# Designing a nanobody against a HIT family protein

The target is a HIT family protein from the Terrabacteria group.

Target sequence: MCKQGRPDETEHGVRFFAGEVADAYLQRAKIQRGYSVVVWRGRHVAEPTELSPEEASQYWLEVLDAGRRIERAFEPVKLNYDLLGNSLPHLHTHVVPRYADDPKPGWPFPFPEDEPEPIDDDELRRDVQALRAPG

Starting nanobody, numbered sequentially along the chain: QVQLQESGGGLVQAGGSLRLSCAASGTTLSDYDNGWYRQAPGKEREFVATIDSGGGTYYADSVKGRFTISRDNAKNTVYLQMNSLKPEDTAVYYCAVFDLAGGPYIYWGQGTQVTVSS

Co-folded model of the target and the binder:
Amino acid sequence: MCKQGRPDETEHGVRFFAGEVADAYLQRAKIQRGYSVVVWRGRHVAEPTELSPEEASQYWLEVLDAGRRIERAFEPVKLNYDLLGNSLPHLHTHVVPRYADDPKPGWPFPFPEDEPEPIDDDELRRDVQALRAPG
Amino acid sequence: QVQLQESGGGLVQAGGSLRLSCAASGTTLSDYDNGWYRQAPGKEREFVATIDSGGGTYYADSVKGRFTISRDNAKNTVYLQMNSLKPEDTAVYYCAVFDLAGGPYIYWGQGTQVTVSS
């Protein structure tokens, strides 16, 4: 069961958006510039099909809001929206920016097997400011 | 470096109880989601229970009402109380630490064997 109200910062991410139903976190790990996770808030939901139409609509709108912030801040050529959950049972969506120097064009983003080192703190803070800025 | 040490497994008769413990170092469990997973011979690893950073809990249907996950923040340890054990609960039980607000990574313990005899 996931708690109501998530922190602004965790060891793994910094929240740049707190919506009605979800929270968006910029990831500290140096995986891909702008990589973020949108996490459903409130009662535990394992599958998106468990959401009411109203909840599903609002969740998706908030994922899209996070996506627009990422597009504005990082100017990727494409965003990927990975809603998987094979190992982690609570609803969340990975928003993965793709750039011209893509490591595996035409395929899903190749996440490293082990969690990489965090990005530079100064870079993290600038990125968070850009993501939080009004559109 | 995150390290997870499970203990408390063993052989128990059906209907009995066991309490598993997972002591963590290199991380603060209450900052993350913690979980128990299990893997029976010839089967894939399956979800058993989670406790989130705020203390919220969630259980697989097969264990709901029989198993209880809890965390002692002062000891940096997560527990699984298993009651009314059945032979189908026989498995290696793994402690897991992950952050739903983070990336796709799960940190696993080495596992502890639970064997329930009929």
């Amino acid at each position: 069961m996931c708690k109501q109200g998530r922190p602004d910062e965790t060891e793994h991410g910094v929240r740049f958006f707190a919506g009605e139903v979800a929270d968006a976190y910029l990831q500290r790990a140096k995986i891909q510039r702008g990589y973020s996770v949108v996490v459903w808030r409130g009662r535990h939901v394992a599958e998106p099909t468990e959401l009411s139409p109203e909840e599903a609509s609002q969740y998706w709108l908030e994922v899209l809001d996070a996506g627009r912030r990422i597009e504005r801040a990082f100017e990727p050529v494409k965003l990927n929206y990975d809603l998987l959950g094979n190992s982690l049972p609570h609803l969340h969506t990975h928003v993965v920016p793709r750039y011209a120097d893509d490591p595996k064009p035409g395929w899903p983003f190749p996440f490293p097997e082990d969690e990489p080192e965090p990005i530079d703190d100064d870079e993290l803070r600038r990125d968070v400011q850009a993501l939080r800025a009004p559109g | 470096q995150v390290q997870l040490q499970e203990s408390g497994g063993g052989l128990v008769q059906a209907g009995g109880s066991l309490r598993l413990s997972c002591a963590a170092s290199g991380t603060t469990l209450s900052d993350y989601d913690n979980g128990w997973y299990r893997q029976a011979p010839g089967k894939e690893r399956e979800f058993v229970a989670t406790i989130d950073s705020g203390g919220g809990t969630y259980y697989a249907d097969s264990v709901k009402g029989r198993f209880t996950i809890s965390r002692d923040n002062a000891k940096n340890t997560v527990y699984l109380q298993m009651n009314s054990l059945k032979p189908e609960d026989t498995a290696v039980y793994y402690c897991a630490v992950f952050d739903l607000a983070g990336g796709p990574y799960i940190y696993w313990g080495q596992g502890t064997q639970v064997t329930v005899s009929s």

All structures and outcomes here are computational predictions about the interface, not measurements.

## The binding loops

The first candidate combines G103→N and I106→Y in the binder's CDR3. G103 makes a backbone hydrogen bond to target Q27, and I106 rests against target S87 and L88. Is this a poorer binder than the starting design?

Prediction: Yes, a poorer binder. No reliable bound structure emerges. Both side chains grow and may crowd the loop, but their effects cannot be separated.

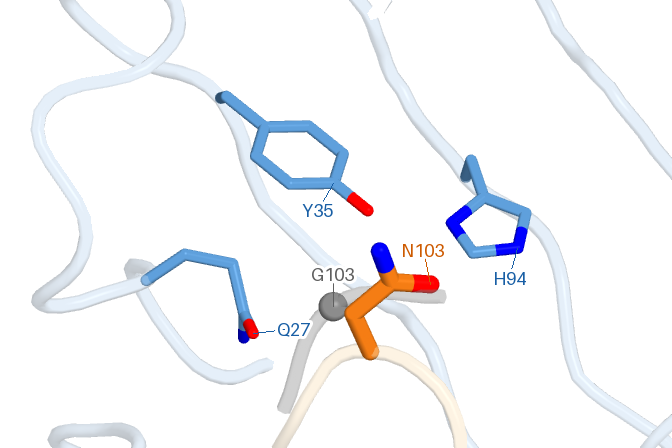
G103→N near target Q27, Y35 and H94, with the old side chain gray, the new one orange and target residues blue. Each close-up shows one of several predicted models, with close polar atoms joined by dashes; the text follows the consensus of the predictions, so the two can differ.

Next come Y32→I in CDR1 and G102→S in CDR3. Y32 lies against target E11 and H12 and hydrogen-bonds to E11, while G102 grazes target H12, Q27 and V37. Is the pair favourable or unfavourable for binding?

Prediction: Unfavourable. The model cannot place the binder with confidence. Position 102 may have little room for a side chain, though the loss of the aromatic ring could also matter.

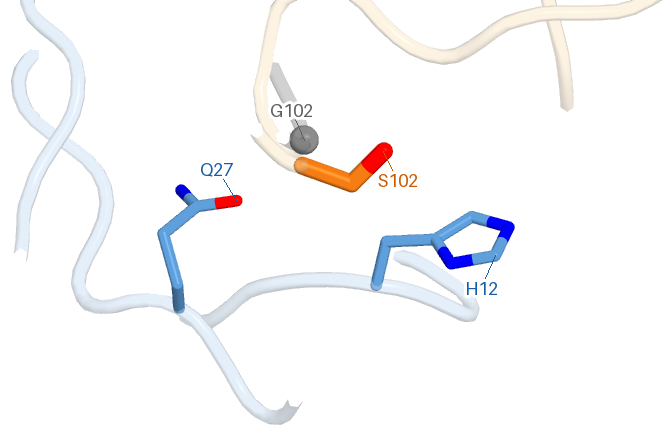
G102→S near target H12 and Q27.

Now take G56→P and D99→S. G56, in CDR2, has no lasting target contact, whereas D99, in CDR3, hydrogen-bonds to target T10 and touches H12. True or false: these mutations strengthen binding?

Prediction: False; binding gets weaker. The binding mode is uncertain. Serine removes a charge at the interface and proline restricts the backbone, and either could be responsible.

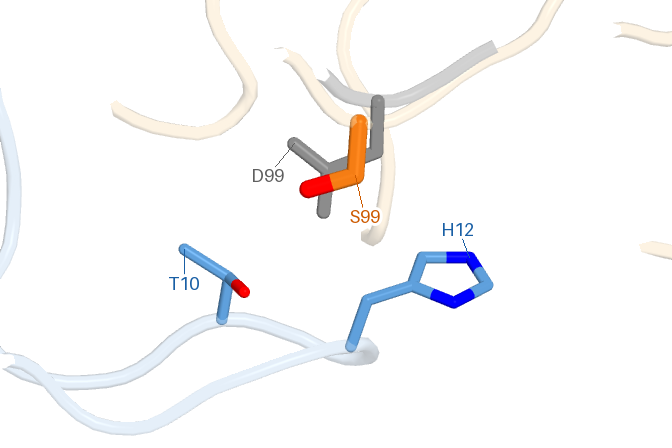
D99→S near target T10 and H12.

Another candidate joins Y32→I to Y58→L. Y32 contacts target E11 and H12, and Y58, in CDR2, lies against target M1 and H44. How would this change the interaction?

Prediction: It likely wouldn't change it. I32 has no stable contact, while L58 keeps target H44 and trades M1 for P89. That I32 is tolerated here casts suspicion on G102→S in the earlier pair. The starting design remains the running best.

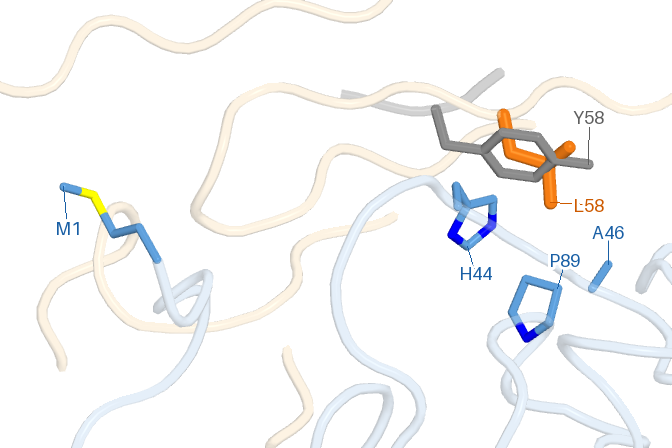
Y58→L near target M1, H44, A46 and P89.

## CDR3 and the target's C-terminal loop

Consider Y105→W alone. Y105 nestles against target I31, D114, E115 and P116 and hydrogen-bonds to the backbone of P112. Does the mutation raise, lower or preserve binding?

Prediction: It raises it. W105 keeps those interactions and adds packing against target A29, F111 and P112, although binder I106 loses touch with target S87. The larger indole probably fills this partly hydrophobic site better while still offering a hydrogen-bond donor. This becomes the running best.

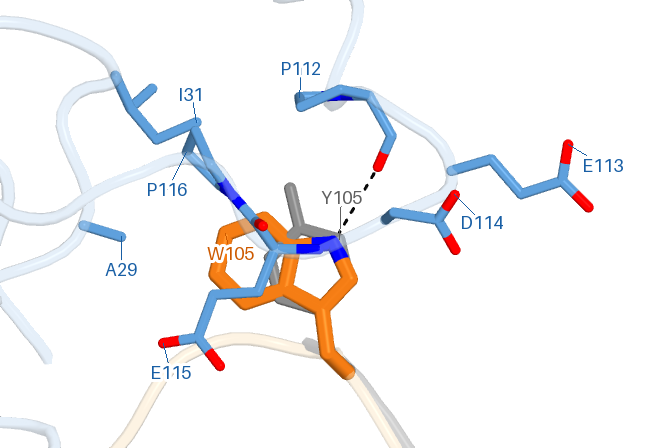
Y105→W among target A29, I31 and the stretch from P112 to P116.

With W105 carried forward, the next candidate makes A101→R and W105→L. A101 touches target Y25 and bonds through its backbone to Q27, while W105 spans target A29, I31 and the loop around P112. What happens to binding?

Prediction: It gets much weaker. No dependable complex is found. Leucine lacks the indole's breadth and donor, and a long, charged arginine may fit poorly beside target Y25.

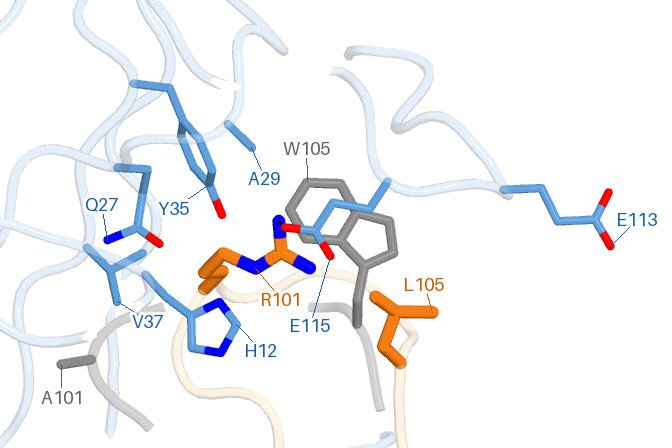
W105→L and A101→R, with target H12, Q27, A29, Y35, V37, E113 and E115.

Try W105→V with Y107→R. W105 covers the site between target I31 and P116, and Y107 hydrogen-bonds to target E115. Is this a poorer binder than the running best?

Prediction: Yes, a much poorer one. Its placement is unresolved. Arginine could in principle pair with E115, but valine probably leaves much of the tryptophan's site empty. Neither mutation is tested alone.

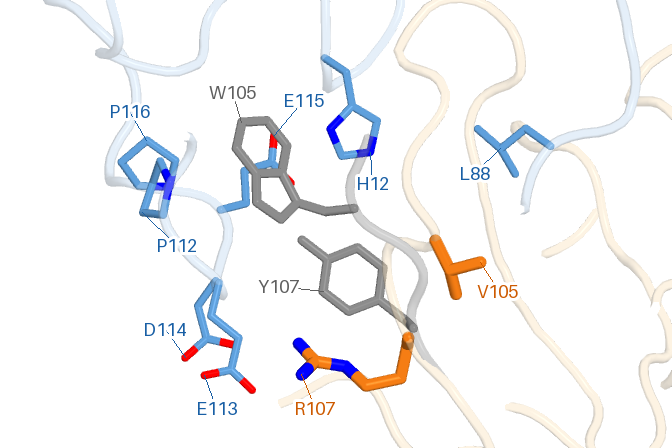
W105→V and Y107→R laid onto the earlier design's pose, with target H12, L88 and P112 to P116.

## The target's N-terminal stretch and central strands

Y32→F removes only a hydroxyl from the binder ring that lies on target E11 and H12 and hydrogen-bonds to E11. Is that favourable or unfavourable?

Prediction: Neither; it looks neutral. F32 packs against both residues without the hydrogen bond, suggesting that this bond contributes little. The running best keeps Y32.

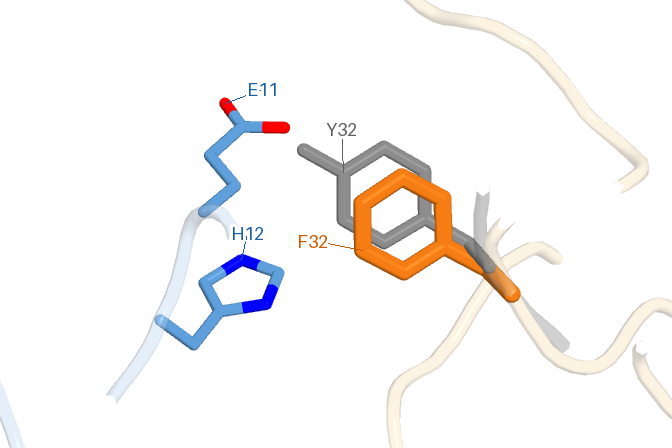
Y32→F beside target E11 and H12.

A101→I enlarges the residue that touches target Y25 and makes a backbone hydrogen bond to Q27. True or false: it strengthens binding?

Prediction: False; binding is essentially unchanged. I101 keeps both interactions and reaches target R6 and P7, while binder D52 gains contacts with target M1 and C2. There seems to be room here, but the contacts don't explain why filling it brings no gain. A101 stays.

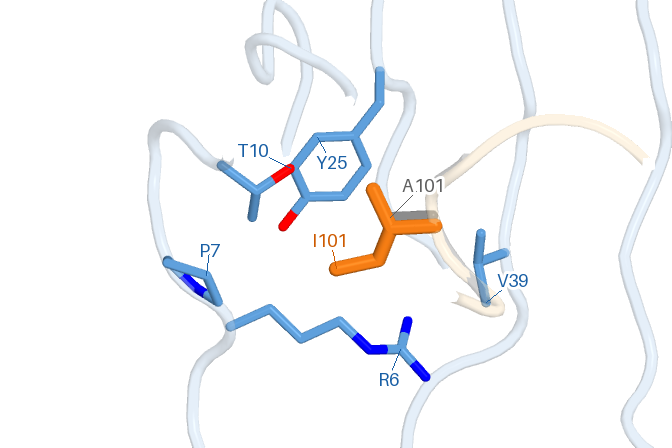
A101→I near target R6, P7, T10, Y25 and V39.

Now pair D99→T with P104→G. D99 interacts with target T10 and H12, and P104 sits against target H94 and F111. How would the interaction change?

Prediction: It would weaken greatly. The model settles on no convincing arrangement. Glycine gives up proline's packing and rigidity while threonine removes a charge, so both may contribute.

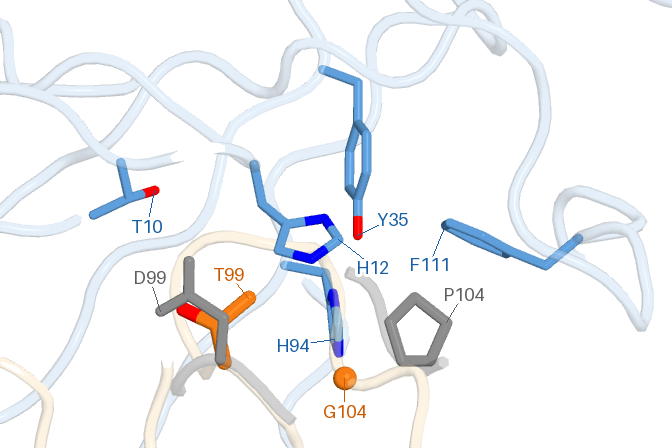
P104→G and D99→T, with target T10, H12, Y35, H94 and F111.

The next candidate carries D99→M and I106→F. D99 hydrogen-bonds to target T10 beside H12, and I106 leans on target L88. Do these mutations raise, lower or preserve binding?

Prediction: They lower it. The bound geometry is uncertain. Methionine cannot reproduce aspartate's polar bonding, and an aromatic ring may be too bulky at 106. That fits the earlier candidates, though these positions change only in pairs.

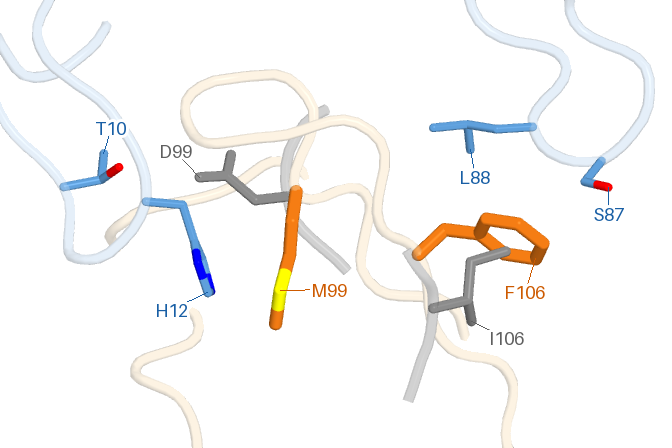
I106→F and D99→M, with target T10, H12, S87 and L88.

P104→I, on its own, replaces the ring resting on target H94 and F111. What happens to binding?

Prediction: It gets weaker. I104 keeps H94 but loses F111, and the hydrogen bond from binder G103 to target Q27 disappears. Binder framework residues Y37 and F47 also change partners, and Y37 loses its bond to the backbone of target S87. Proline probably holds CDR3 in a shape that supports these interactions.

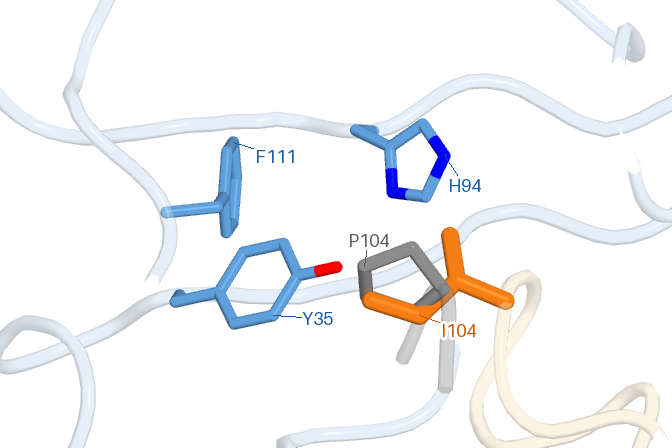
P104→I near target Y35, H94 and F111.

G103→Y and P104→F put adjacent aromatic rings in CDR3. G103 bonds to target Q27, and P104 contacts target H94 and F111. Is this a poorer binder than the running best?

Prediction: Yes, a poorer binder. Y103 keeps the backbone bond and packs against target I31, Y35, H94 and F111, while F104 meets target I31, P112 and E115. However, the binder shifts, separating its Y32 from target E11 and breaking the bond from its Y37 to target S87. The rings may fit only at the expense of the surrounding interface.

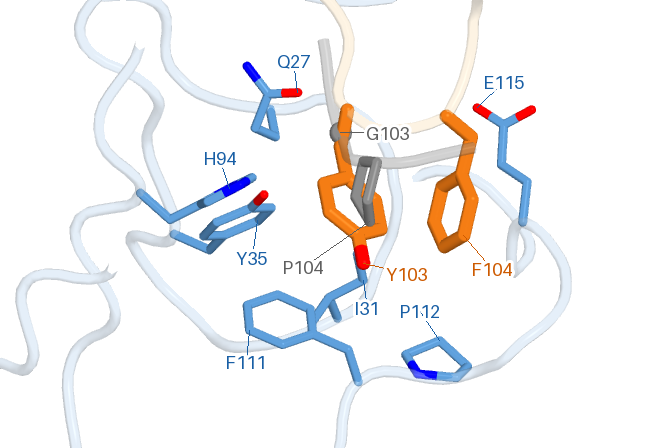
G103→Y and P104→F among target Q27, I31, Y35, H94, F111, P112 and E115.

## Around target L88 and H90

Consider Y58→N with L100→G. In the running best, Y58 touches target H44, and L100, in CDR3, lies against target L88 and H90. Is the pair favourable or unfavourable?

Prediction: Strongly unfavourable. No trustworthy binding mode appears. Glycine removes a whole hydrophobic side chain, plausibly leaving a gap, though the polar asparagine at 58 may share the blame.

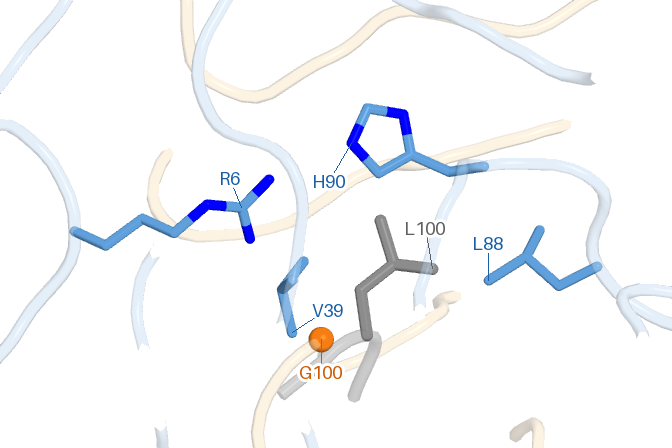
L100→G near target R6, V39, L88 and H90.

F98→Y and W105→F both keep an aromatic ring. F98 contacts target L88, while W105 packs from target A29 and I31 across to P116 and bonds to P112. True or false: the pair strengthens binding?

Prediction: False; binding gets weaker. Y98 still meets L88, but F105 retains only target I31, D114 and E115 and makes no hydrogen bond. Binder Y37 also loses its bond to target S87. The smaller ring at 105 is the likelier cause, although it is not isolated.

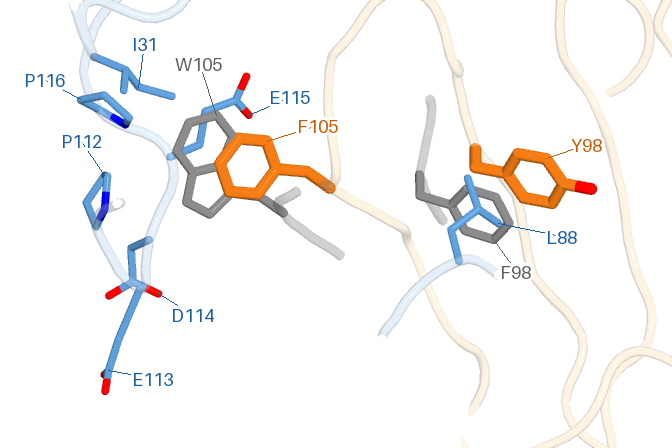
W105→F and F98→Y, with target I31, L88 and P112 to P116.

Next are F98→G and G102→R. F98 rests on target L88, and G102 brushes target H12, Q27, V37 and H94. How would these mutations change the interaction?

Prediction: They would weaken it greatly. The binder has no well-defined position. One mutation strips away hydrophobic packing and the other puts a large charged group into what may be a tight space. Either could be enough.

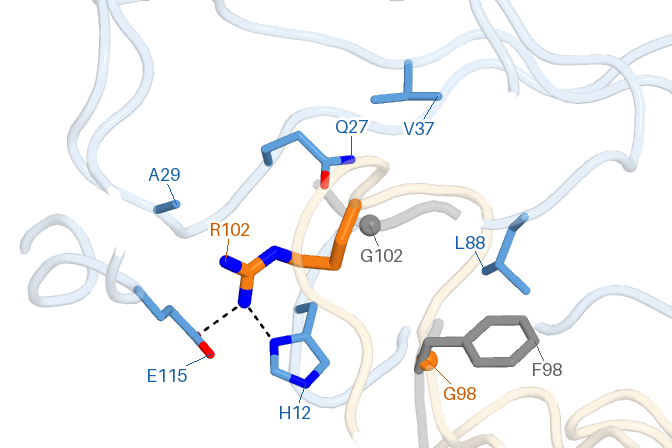
G102→R and F98→G, with target H12, Q27, A29, V37, L88 and E115.

## CDR1 and CDR2

This candidate combines Y32→F with Y58→W. Y32 packs against target E11 and H12 and bonds to E11, while Y58 touches target H44. Does the pair raise, lower or preserve binding?

Prediction: It raises it. F32 keeps the packing, W58 contacts target C2 as well as H44, and binder D52 engages target M1. Because Y32→F alone looks neutral, the gain probably comes from the broader ring at 58. Both mutations enter the running best.

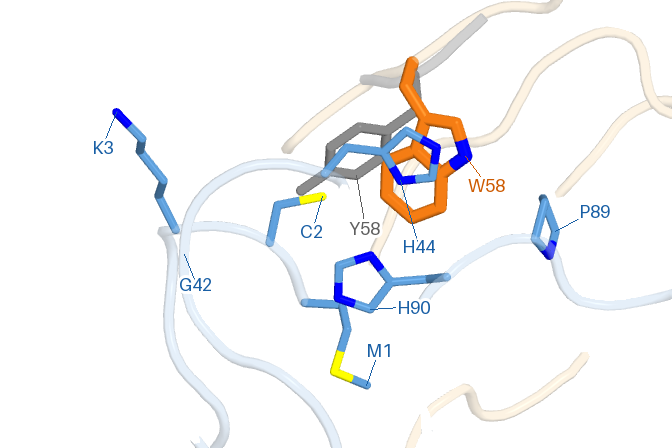
Y58→W near target M1, C2, K3, G42, H44, P89 and H90.

On that background come T27→K in CDR1 and S53→L in CDR2. Neither original binder residue keeps a consistent contact with the target. What happens to binding?

Prediction: It improves. K27 forms a salt bridge with target E11, and L53 packs against target R6 and P7. Binder W58 gains a hydrogen bond to target H44 and binder D99 a salt bridge with target R6, while binder D52 lets go of target M1. The longer side chains apparently reach unused surface, though their contributions cannot be separated. Both are kept.

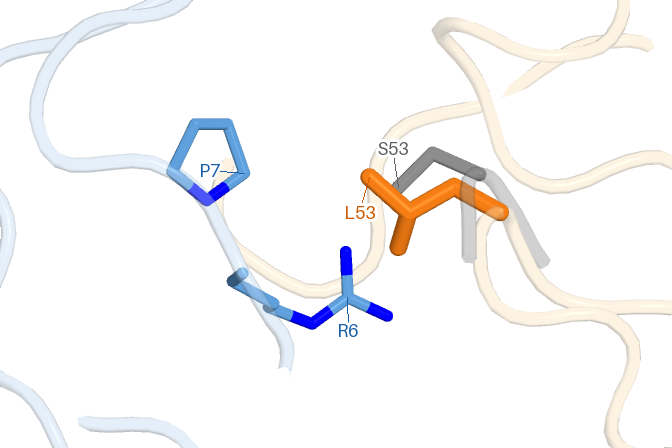
S53→L beside target R6 and P7.

## What the target wants from a binder

The best design overall carries T27→K, Y32→F, S53→L, Y58→W and Y105→W. It is predicted to bind far better than the starting nanobody, with a confidently modelled interface.

Final sequence: QVQLQESGGGLVQAGGSLRLSCAASGKTLSDFDNGWYRQAPGKEREFVATIDLGGGTWYADSVKGRFTISRDNAKNTVYLQMNSLKPEDTAVYYCAVFDLAGGPWIYWGQGTQVTVSS

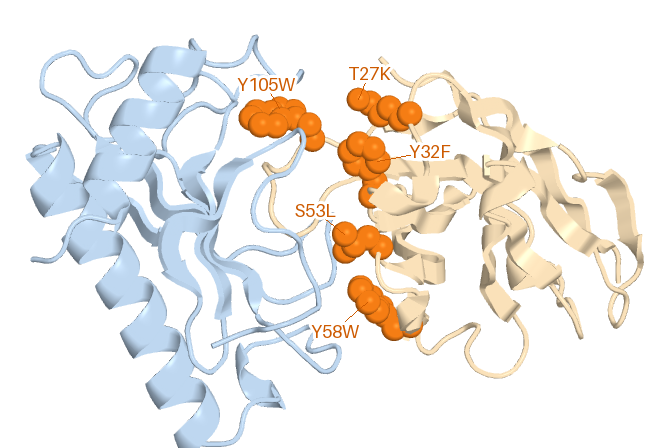
The whole final complex, with the target pale blue, the binder pale orange and side chains that differ from the start as orange spheres.

The predictions favour an interface centred on CDR3. Its clearest preference is tryptophan at 105, covering target A29, I31 and the loop from F111 to P116 while hydrogen-bonding to the backbone of P112. Proline suits 104, against target H94 and F111. Paired mutations suggest, less firmly, keeping glycines at 102 and 103 and the hydrophobic binder residues F98, L100 and I106 around target L88 and H90. Binder Y107 supplies a hydrogen bond to target E115, and framework residues Y37 and F47 meet target S87 and P89.

Around this core, the models favour a broad aromatic at 58 against target H44, leucine at 53 against target R6 and P7, and complementary charges: binder K27 with target E11, and binder D33 and D99 with target R6. Positions 32 and 101 are more forgiving, accepting tyrosine or phenylalanine and alanine or isoleucine respectively.

The predictions argue against shrinking W105 or replacing P104. They also caution against adding side chains at 102 and 103, putting aromatics at 106, or removing the charge at 99 or the hydrophobic side chains at 98 and 100. Extra contacts alone do not ensure better predicted binding, especially when the binder has to shift to make them.